Interviewer: The surface this minibinder covers combines a short helical stretch with neighbouring strands and loops, on an oligoketide cyclase/lipid transport protein from Pseudomonadota.

The target sequence is MPNINKSKVVSYPQNQMYELVNDVESYSEFVPFCSESRIDSCTHEEIRATLSFARGGFSKSFTTLNRLQPHRMIEIQLINGPFRQLEGFWRFEPLEGDRCRVSLDLEFEFASRWLALMFGPLFNQVATLLVDAFCERADVVYGKKA

The 78-residue starting binder is NDDDEGLPPDEREYRRRERRNLRLFRRMFRRYERYRRGGMSERRARRRIENILYYDHFITPDDVEIVADYIVYKFDEL

Here is the predicted structure of the unmutated complex.
């Protein structure tokens, strides 16, 4: 089963990075190839969110149920999309000096061989860049950089 | 083809299917391109490709839509 495992140590505490990642509505502003991002419903324990990723006129959308453990973890489960299966976790591990380790672990299988062939490269590219995109966003939102 | 020699049998079958699908995609793309450069509208050219995929190659309706979307996208990149 294809998977993605990425982590990075950042100079922001885990609560700030958690809030940044949990702000799903903002993804279309900075996540590579994310053309649409919305929250379909939200409680203190769960977010139902729909994301679209596009390159040119070719796009696909999927909806997840995110189960929340504030400042520690976000569990991702597929509700609907071009996958037979998609699940994973964001983790936010505190480190000394107002730092944390931000990690993404996804396991997925596309719904068909044609989807894997046509959409897989885009999805893998997004996933590879995703942790770095959040780190750069953190500099904009929380940092001093102009 | 020969790049498969070191793979397990089930992986070799997966790779052969993938190459077959890529060849089909390229044939359909060239046919779509000929239709469009010959003056056919996007809608009509797409429908012709969809019919070939469905009736001649037995691709499910959902997958036919995926392949057709990608063909149109690749042509628009030109």
């Amino acid at each position: 089963m294809p998977n993605i495992n990425k982590s990075k140590v950042v100079s922001y505490p885990q609560n700030q990075m958690y809030e940044l990642v949990n702000d799903v509505e903002s993804y279309s502003e900075f996540v590579p190839f994310c053309s649409e991002s919305r929250i379909d419903s939200c409680t203190h324990e769960e977010i139902r969110a729909t994301l679209s990723f596009a390159r040119g006129g070719f796009s696909k959308s999927f909806t997840t149920l995110n189960r929340l453990q504030p400042h520690r973890m976000i569990e991702i489960q597929l509700i609907n999309g071009p996958f037979r299966q998609l699940e994973g976790f964001w983790r936010f591990e505190p480190l000394e000096g107002d730092r944390c380790r931000v990690s993404l672990d996804l396991e997925f299988e596309f719904a068909s061989r044609w989807l894997a062939l046509m959409f897989g490269p885009l999805f893998n590219q997004v996933a590879t860049l995703l942790v770095d995109a959040f780190c750069e966003r953190a500099d904009v939102v929380y940092g001093k950089k102009a | 083809n020969d790049d498969d020699e070191g793979l397990p049998p089930d992986e070799r079958e997966y790779r052969r299917r993938e190459r077959r699908n890529l060849r089909l995609f390229r044939r359909m793309f060239r046919r779509y391109e000929r239709y469009r450069r010959g003056g056919m509208s996007e809608r009509r050219a797409r429908r012709r490709i969809e019919n070939i995929l469905y009736y001649d190659h037995f691709i499910t309706p959902d997958d036919v839509e995926i392949v057709a979307d990608y063909i149109v996208y690749k042509f628009d990149e030109l």

What kind of evidence are we discussing?

Designer: All structures and binding outcomes here are computed predictions, with nothing measured in an assay.

Interviewer: Does the binder bind the target better with F25Y, in its first helix?

Designer: Yes, it is predicted to. The starting design has no reliable placement on the target, while the variant settles with Tyr25 against the target's Met118. Tyrosine keeps the ring and adds a hydroxyl, which may suit a partly exposed position. This becomes the best design so far.

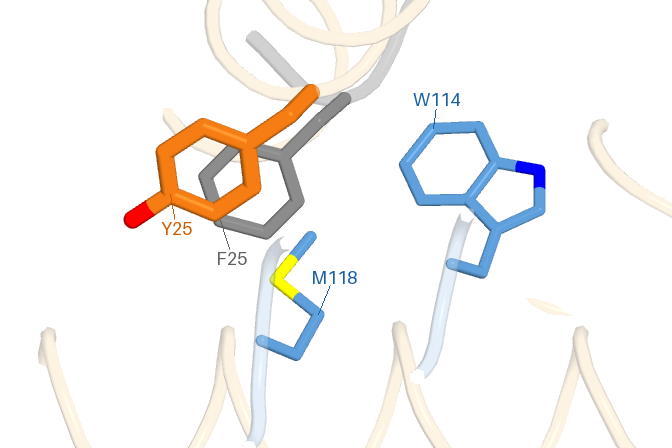
F25Y near target Trp114 and Met118, with the old side chain gray, the new one orange and target residues blue. In every panel, a dashed line is a polar contact in that particular model; a bond that most other predictions lack is treated as absent in the text.

Interviewer: Could D69R, in the third helix, weaken the interaction?

Designer: Yes, it likely weakens it greatly. The binder's Asp69 lies against target Phe58, and with arginine the model finds no convincing arrangement. The site may need a short, acidic side chain, so aspartate stays.

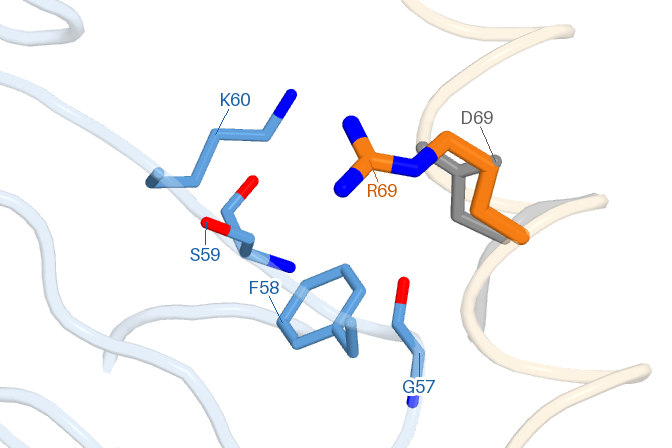
D69R laid onto the earlier design's pose, near target Phe58 and Lys60.

Interviewer: Which direction does binding move with I66Y, on the same helix?

Designer: Sharply downward, in the prediction. The binder's Ile66 nestles against target Leu115 and Met118, and tyrosine leaves the docking uncertain. A large ring probably fits poorly between these nonpolar neighbours.

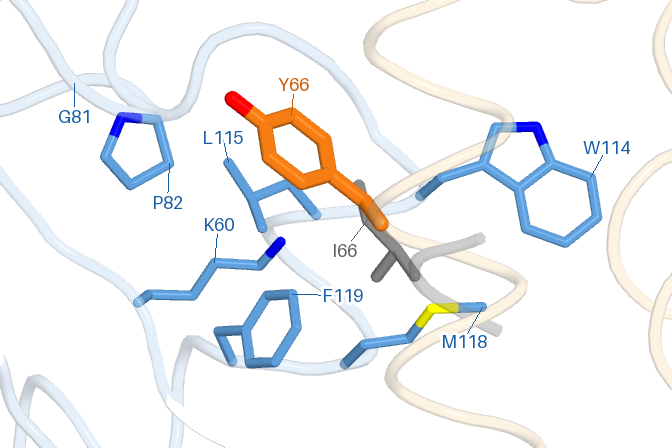
I66Y among target residues including Leu115, Met118 and Phe119.

Interviewer: Would D69P hurt the binder's grip?

Designer: Yes, it should loosen it severely. Aspartate rests on target Phe58, whereas the proline variant has no dependable placement. Like arginine, proline removes the negative charge, and it may also distort the helix.

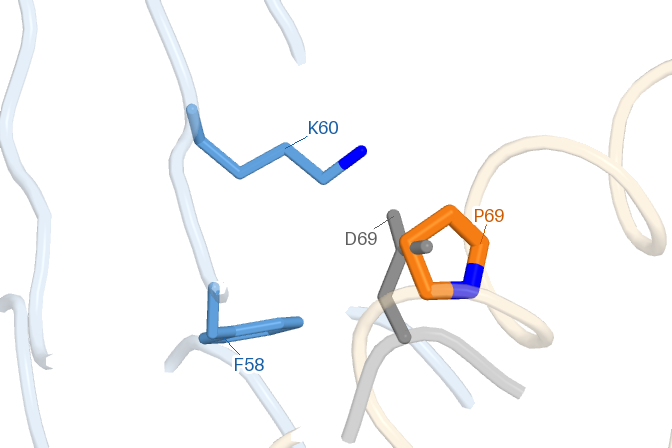
D69P superimposed on the earlier design's pose, beside target Phe58 and Lys60.

Interviewer: What's the binding outcome of D63H, also in the third helix?

Designer: A large predicted reduction. The binder's Asp63 hydrogen-bonds to target Ser112 and touches Trp114. With histidine the complex becomes uncertain, perhaps because the ring cannot reproduce the small carboxylate's hydrogen bond.

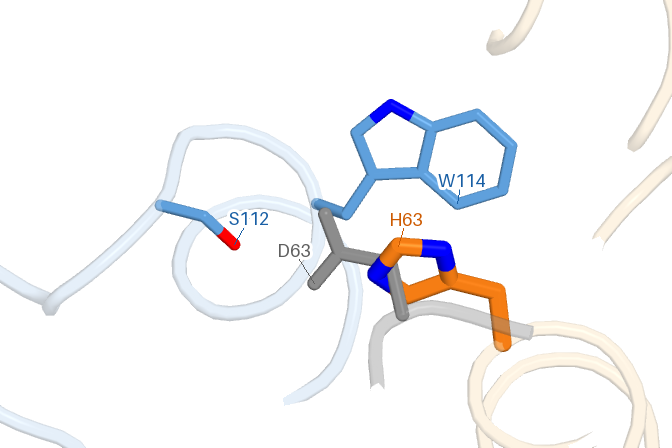
D63H with target Ser112 and Trp114.

Interviewer: Is binding better with Y14A, in the first helix?

Designer: No, it is predicted to be much worse. The binder's Tyr14 leans on target Arg113, and alanine leaves no clear binding mode. An aromatic ring offers arginine a broad surface that a methyl group presumably cannot replace.

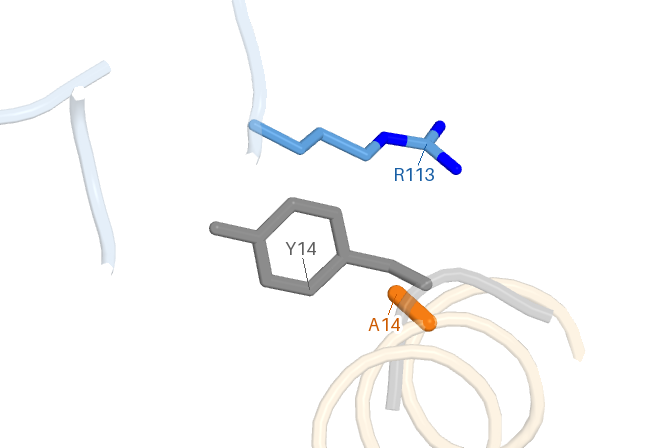
Y14A beside target Arg113.

Interviewer: Could E5Y, in a loop near the binder's amino terminus, weaken the interaction?

Designer: Unlikely; it should stay similar. Neither side chain keeps in contact with the target. Elsewhere, binder Tyr25 picks up a contact with target Trp114, to no evident benefit. The best design so far still carries only F25Y.

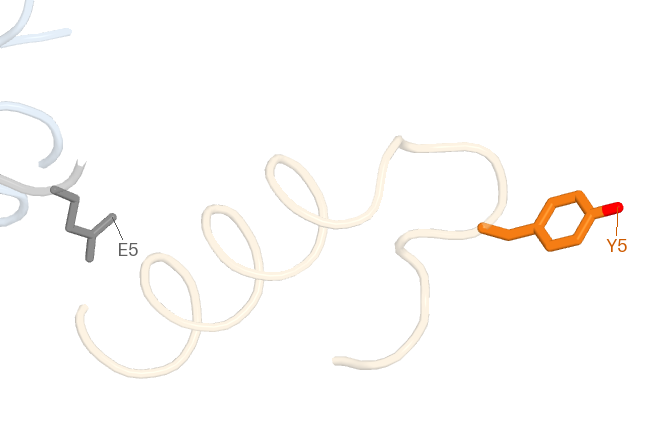
E5Y with the old binder laid onto the new pose and no target residue near enough to draw.

Interviewer: Which way does binding move with I66M?

Designer: Steeply downward, the model suggests. Isoleucine's fit against target Leu115 and Met118 gives way to an uncertain complex. Methionine is also nonpolar, so shape seems to matter: like tyrosine, it reaches farther and lacks a branch next to the backbone.

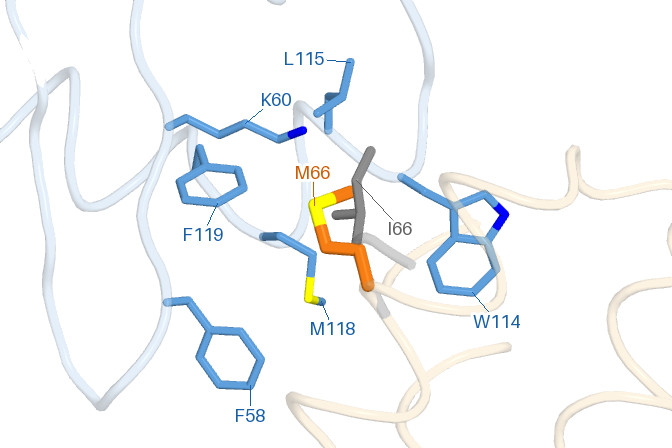
I66M among target residues including Phe58, Leu115 and Met118.

Interviewer: Would V67F, one position along, hurt the grip?

Designer: Yes, the expected loss is large. The binder's Val67 meets target Trp114 and Met118, and the phenylalanine variant cannot be placed reliably. The ring may crowd a spot that valine already fills.

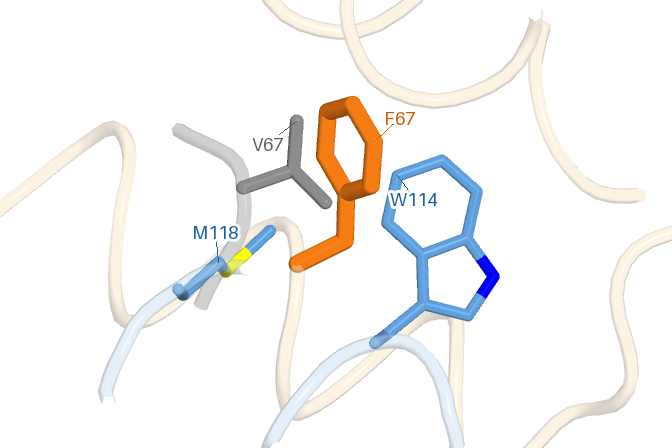
V67F next to target Trp114 and Met118.

Interviewer: What's the outcome of I66V?

Designer: A predicted improvement. Valine keeps isoleucine's contacts with target Leu115 and Met118 and, at this step, also touches target Phe58. It has the same branching with one less carbon, which may let the helix sit closer. The best design so far now carries F25Y and I66V.

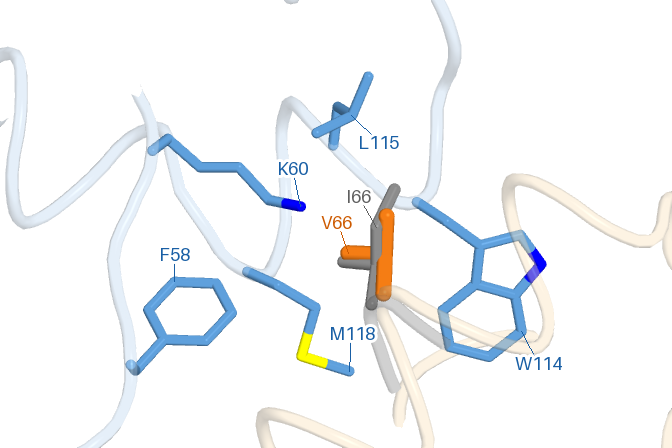
I66V with target Phe58, Leu115, Met118 and their neighbours.

Interviewer: Does the binder do better with D63L?

Designer: No, its computed binding is far worse. Aspartate engages target Ser112 and Trp114, while leucine yields no trustworthy arrangement. Leucine is roughly similar in shape but its side chain cannot hydrogen-bond, which again points to the carboxylate.

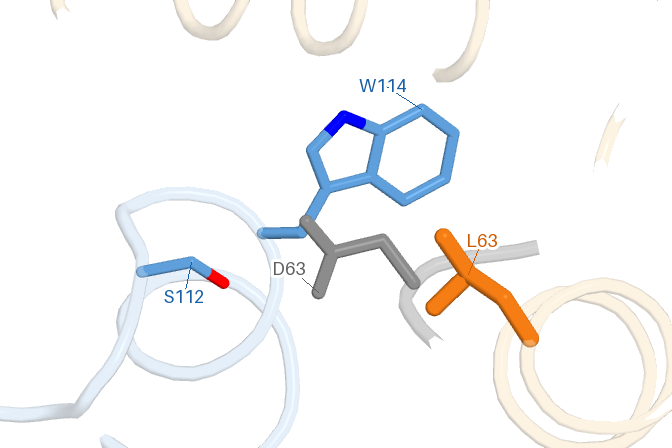
D63L beside target Ser112 and Trp114.

Interviewer: Could Y70M, in the third helix, weaken the interaction?

Designer: Yes, a marked weakening is predicted. The binder's Tyr70 touches target Phe58 and Met118, linking the strand and helix sides of the site. With methionine the docking is unresolved, possibly because a flexible chain cannot span them as a flat ring does.

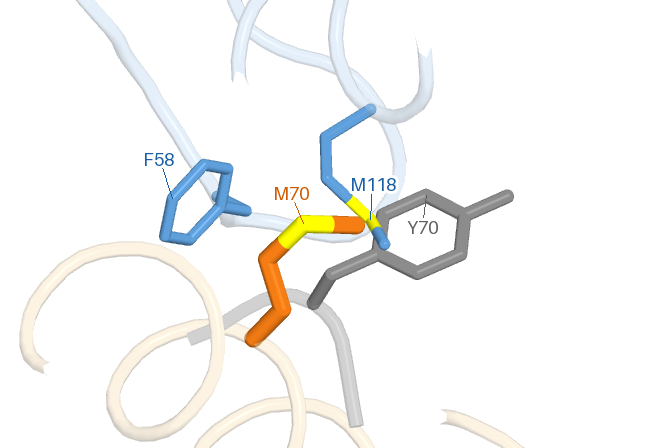
Y70M with target Phe58 and Met118.

Interviewer: Where does binding go with D69V?

Designer: Far downward, as modelled. Aspartate's contact with target Phe58 might seem to invite a nonpolar residue, yet valine leaves the binder without a settled position. Small size alone apparently cannot replace the acid.

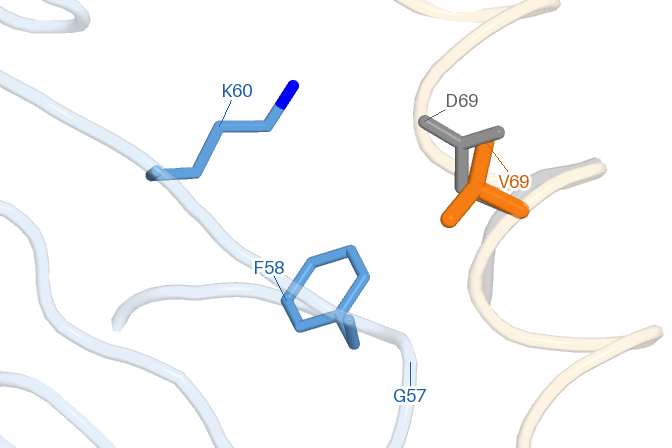
D69V laid onto the earlier design's pose, near target Gly57, Phe58 and Lys60.

Interviewer: Would N21L, in the first helix, hurt the binder's hold?

Designer: Yes, it is expected to hurt it badly. The binder's Asn21 touches target Trp114. Leucine keeps that contact and reaches target Arg113 and Leu117, while binder Tyr25 also meets Trp114. These added contacts don't explain the loss, and asparagine stays.

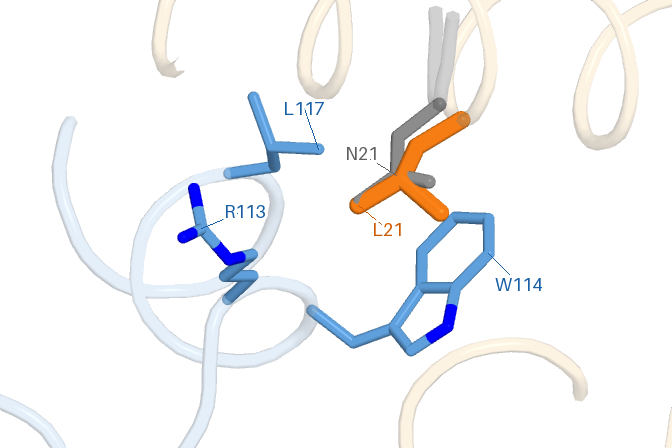
N21L with target Arg113, Trp114 and Leu117.

Interviewer: What's the binding outcome of Y25R?

Designer: A steep predicted reduction. Tyrosine lies against target Met118, and arginine leaves the placement in doubt. Since phenylalanine also fares worse, the position seems to favor the ring and hydroxyl together.

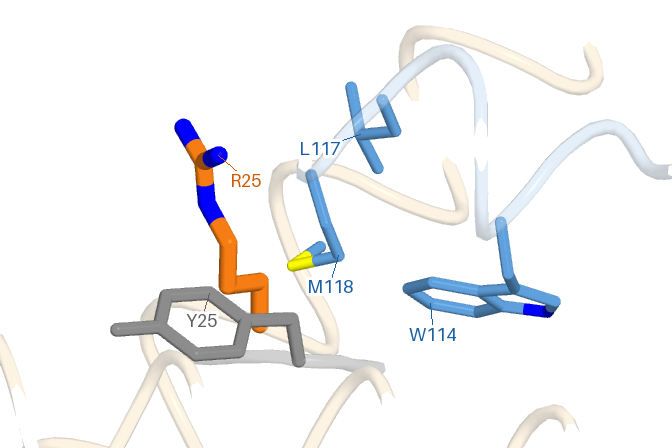
Y25R near target Trp114, Leu117 and Met118.

Interviewer: Does the binder bind better with R17E, in the first helix?

Designer: Yes, according to the prediction. The binder's Arg17 lies against target Arg113, putting like charges close together. Glutamate keeps the contact and forms a salt bridge, plausibly turning repulsion into attraction. Meanwhile, binder Tyr25 gains contact with target Trp114, and binder Leu22 loses touch with target Leu117. R17E joins the best design so far.

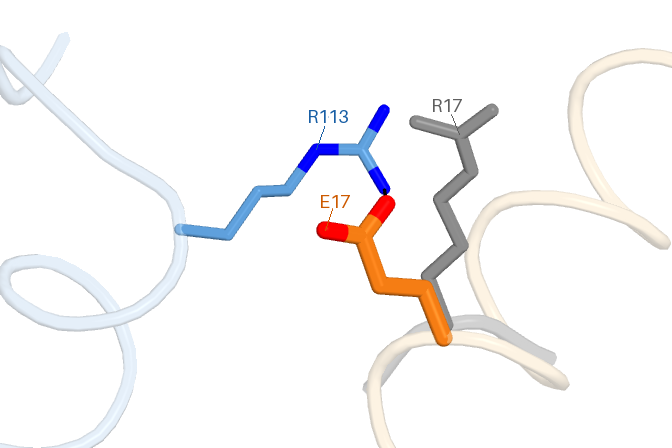
R17E beside target Arg113.

Interviewer: Could D69Y weaken the interaction?

Designer: Yes, it should weaken it greatly. In the best design so far, Asp69 both touches target Phe58 and forms a salt bridge with target Lys60. Tyrosine gives no credible docking. Losing the negative charge near that lysine could account for arginine, proline, valine and tyrosine alike.

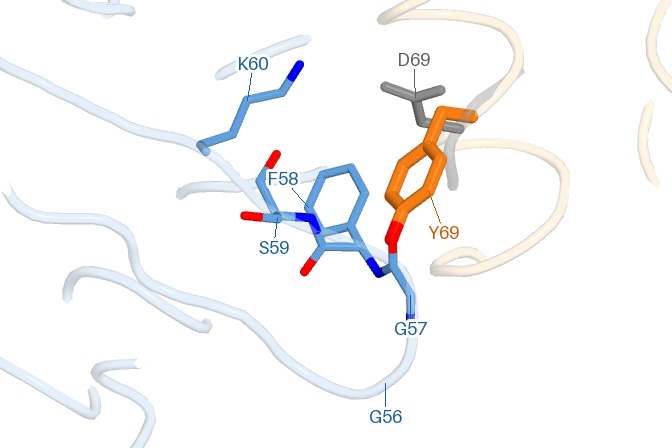
D69Y superimposed on the earlier design's pose, alongside target Gly56 through Lys60.

Interviewer: Which direction does binding move with F58G, in one of the binder's own loops?

Designer: Nowhere much; predicted binding stays flat. Neither phenylalanine nor glycine makes lasting contact with the target. Binder Leu22 regains its contact with target Leu117, but the mutation is not carried forward.

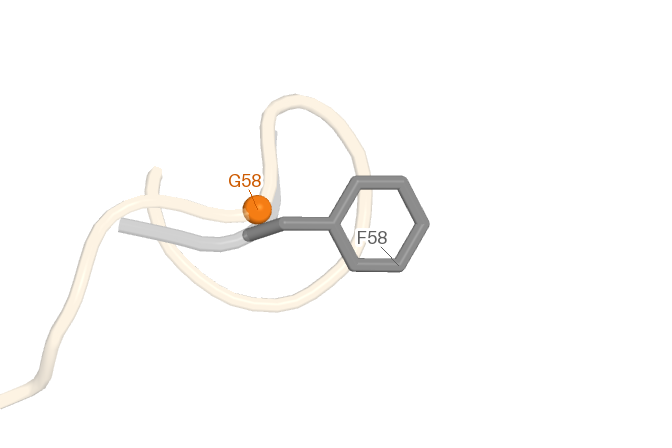
The binder's F58G, with no target residue close enough to draw.

Interviewer: Which design comes out best overall?

Designer: The one with R17E, F25Y and I66V. It is predicted to bind far better than the start, with a confidently modelled interface.

Its sequence is NDDDEGLPPDEREYRREERRNLRLYRRMFRRYERYRRGGMSERRARRRIENILYYDHFITPDDVEVVADYIVYKFDEL

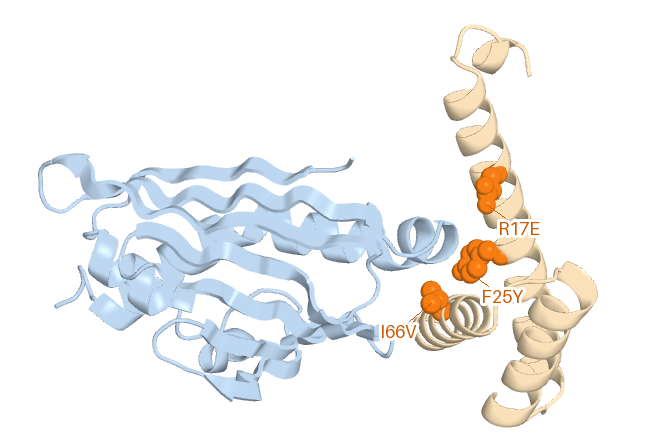
The whole final complex, with the target pale blue, the binder pale orange and side chains that differ from the start as orange spheres.

Interviewer: What does this target want from a binder?

Designer: The predictions favor two helices covering the target's Phe58, Trp114, Leu115 and Met118, with acidic side chains meeting the polar residues nearby.

On the binder's first helix, that means an aromatic Tyr14 and an acidic Glu17 at target Arg113, a small polar Asn21 at Trp114, and Tyr25 across Trp114 and Met118. On the third, it means Asp63 for target Ser112, Asp69 for target Lys60, compact branched Val66 and Val67 against the target's helix, and the ring of Tyr70 between target Phe58 and Met118. Binder Leu24 and Ile59 also touch Trp114, and binder Tyr73 meets target Arg55, Gly56 and Phe58, though no mutation tests them.

The predictions go against replacing either aspartate, putting longer or bulkier side chains at binder positions 66 and 67, giving up the rings at 14, 25 and 70, or placing a positive charge at 17. They also disfavor leucine at 21, even though it touches more of the target.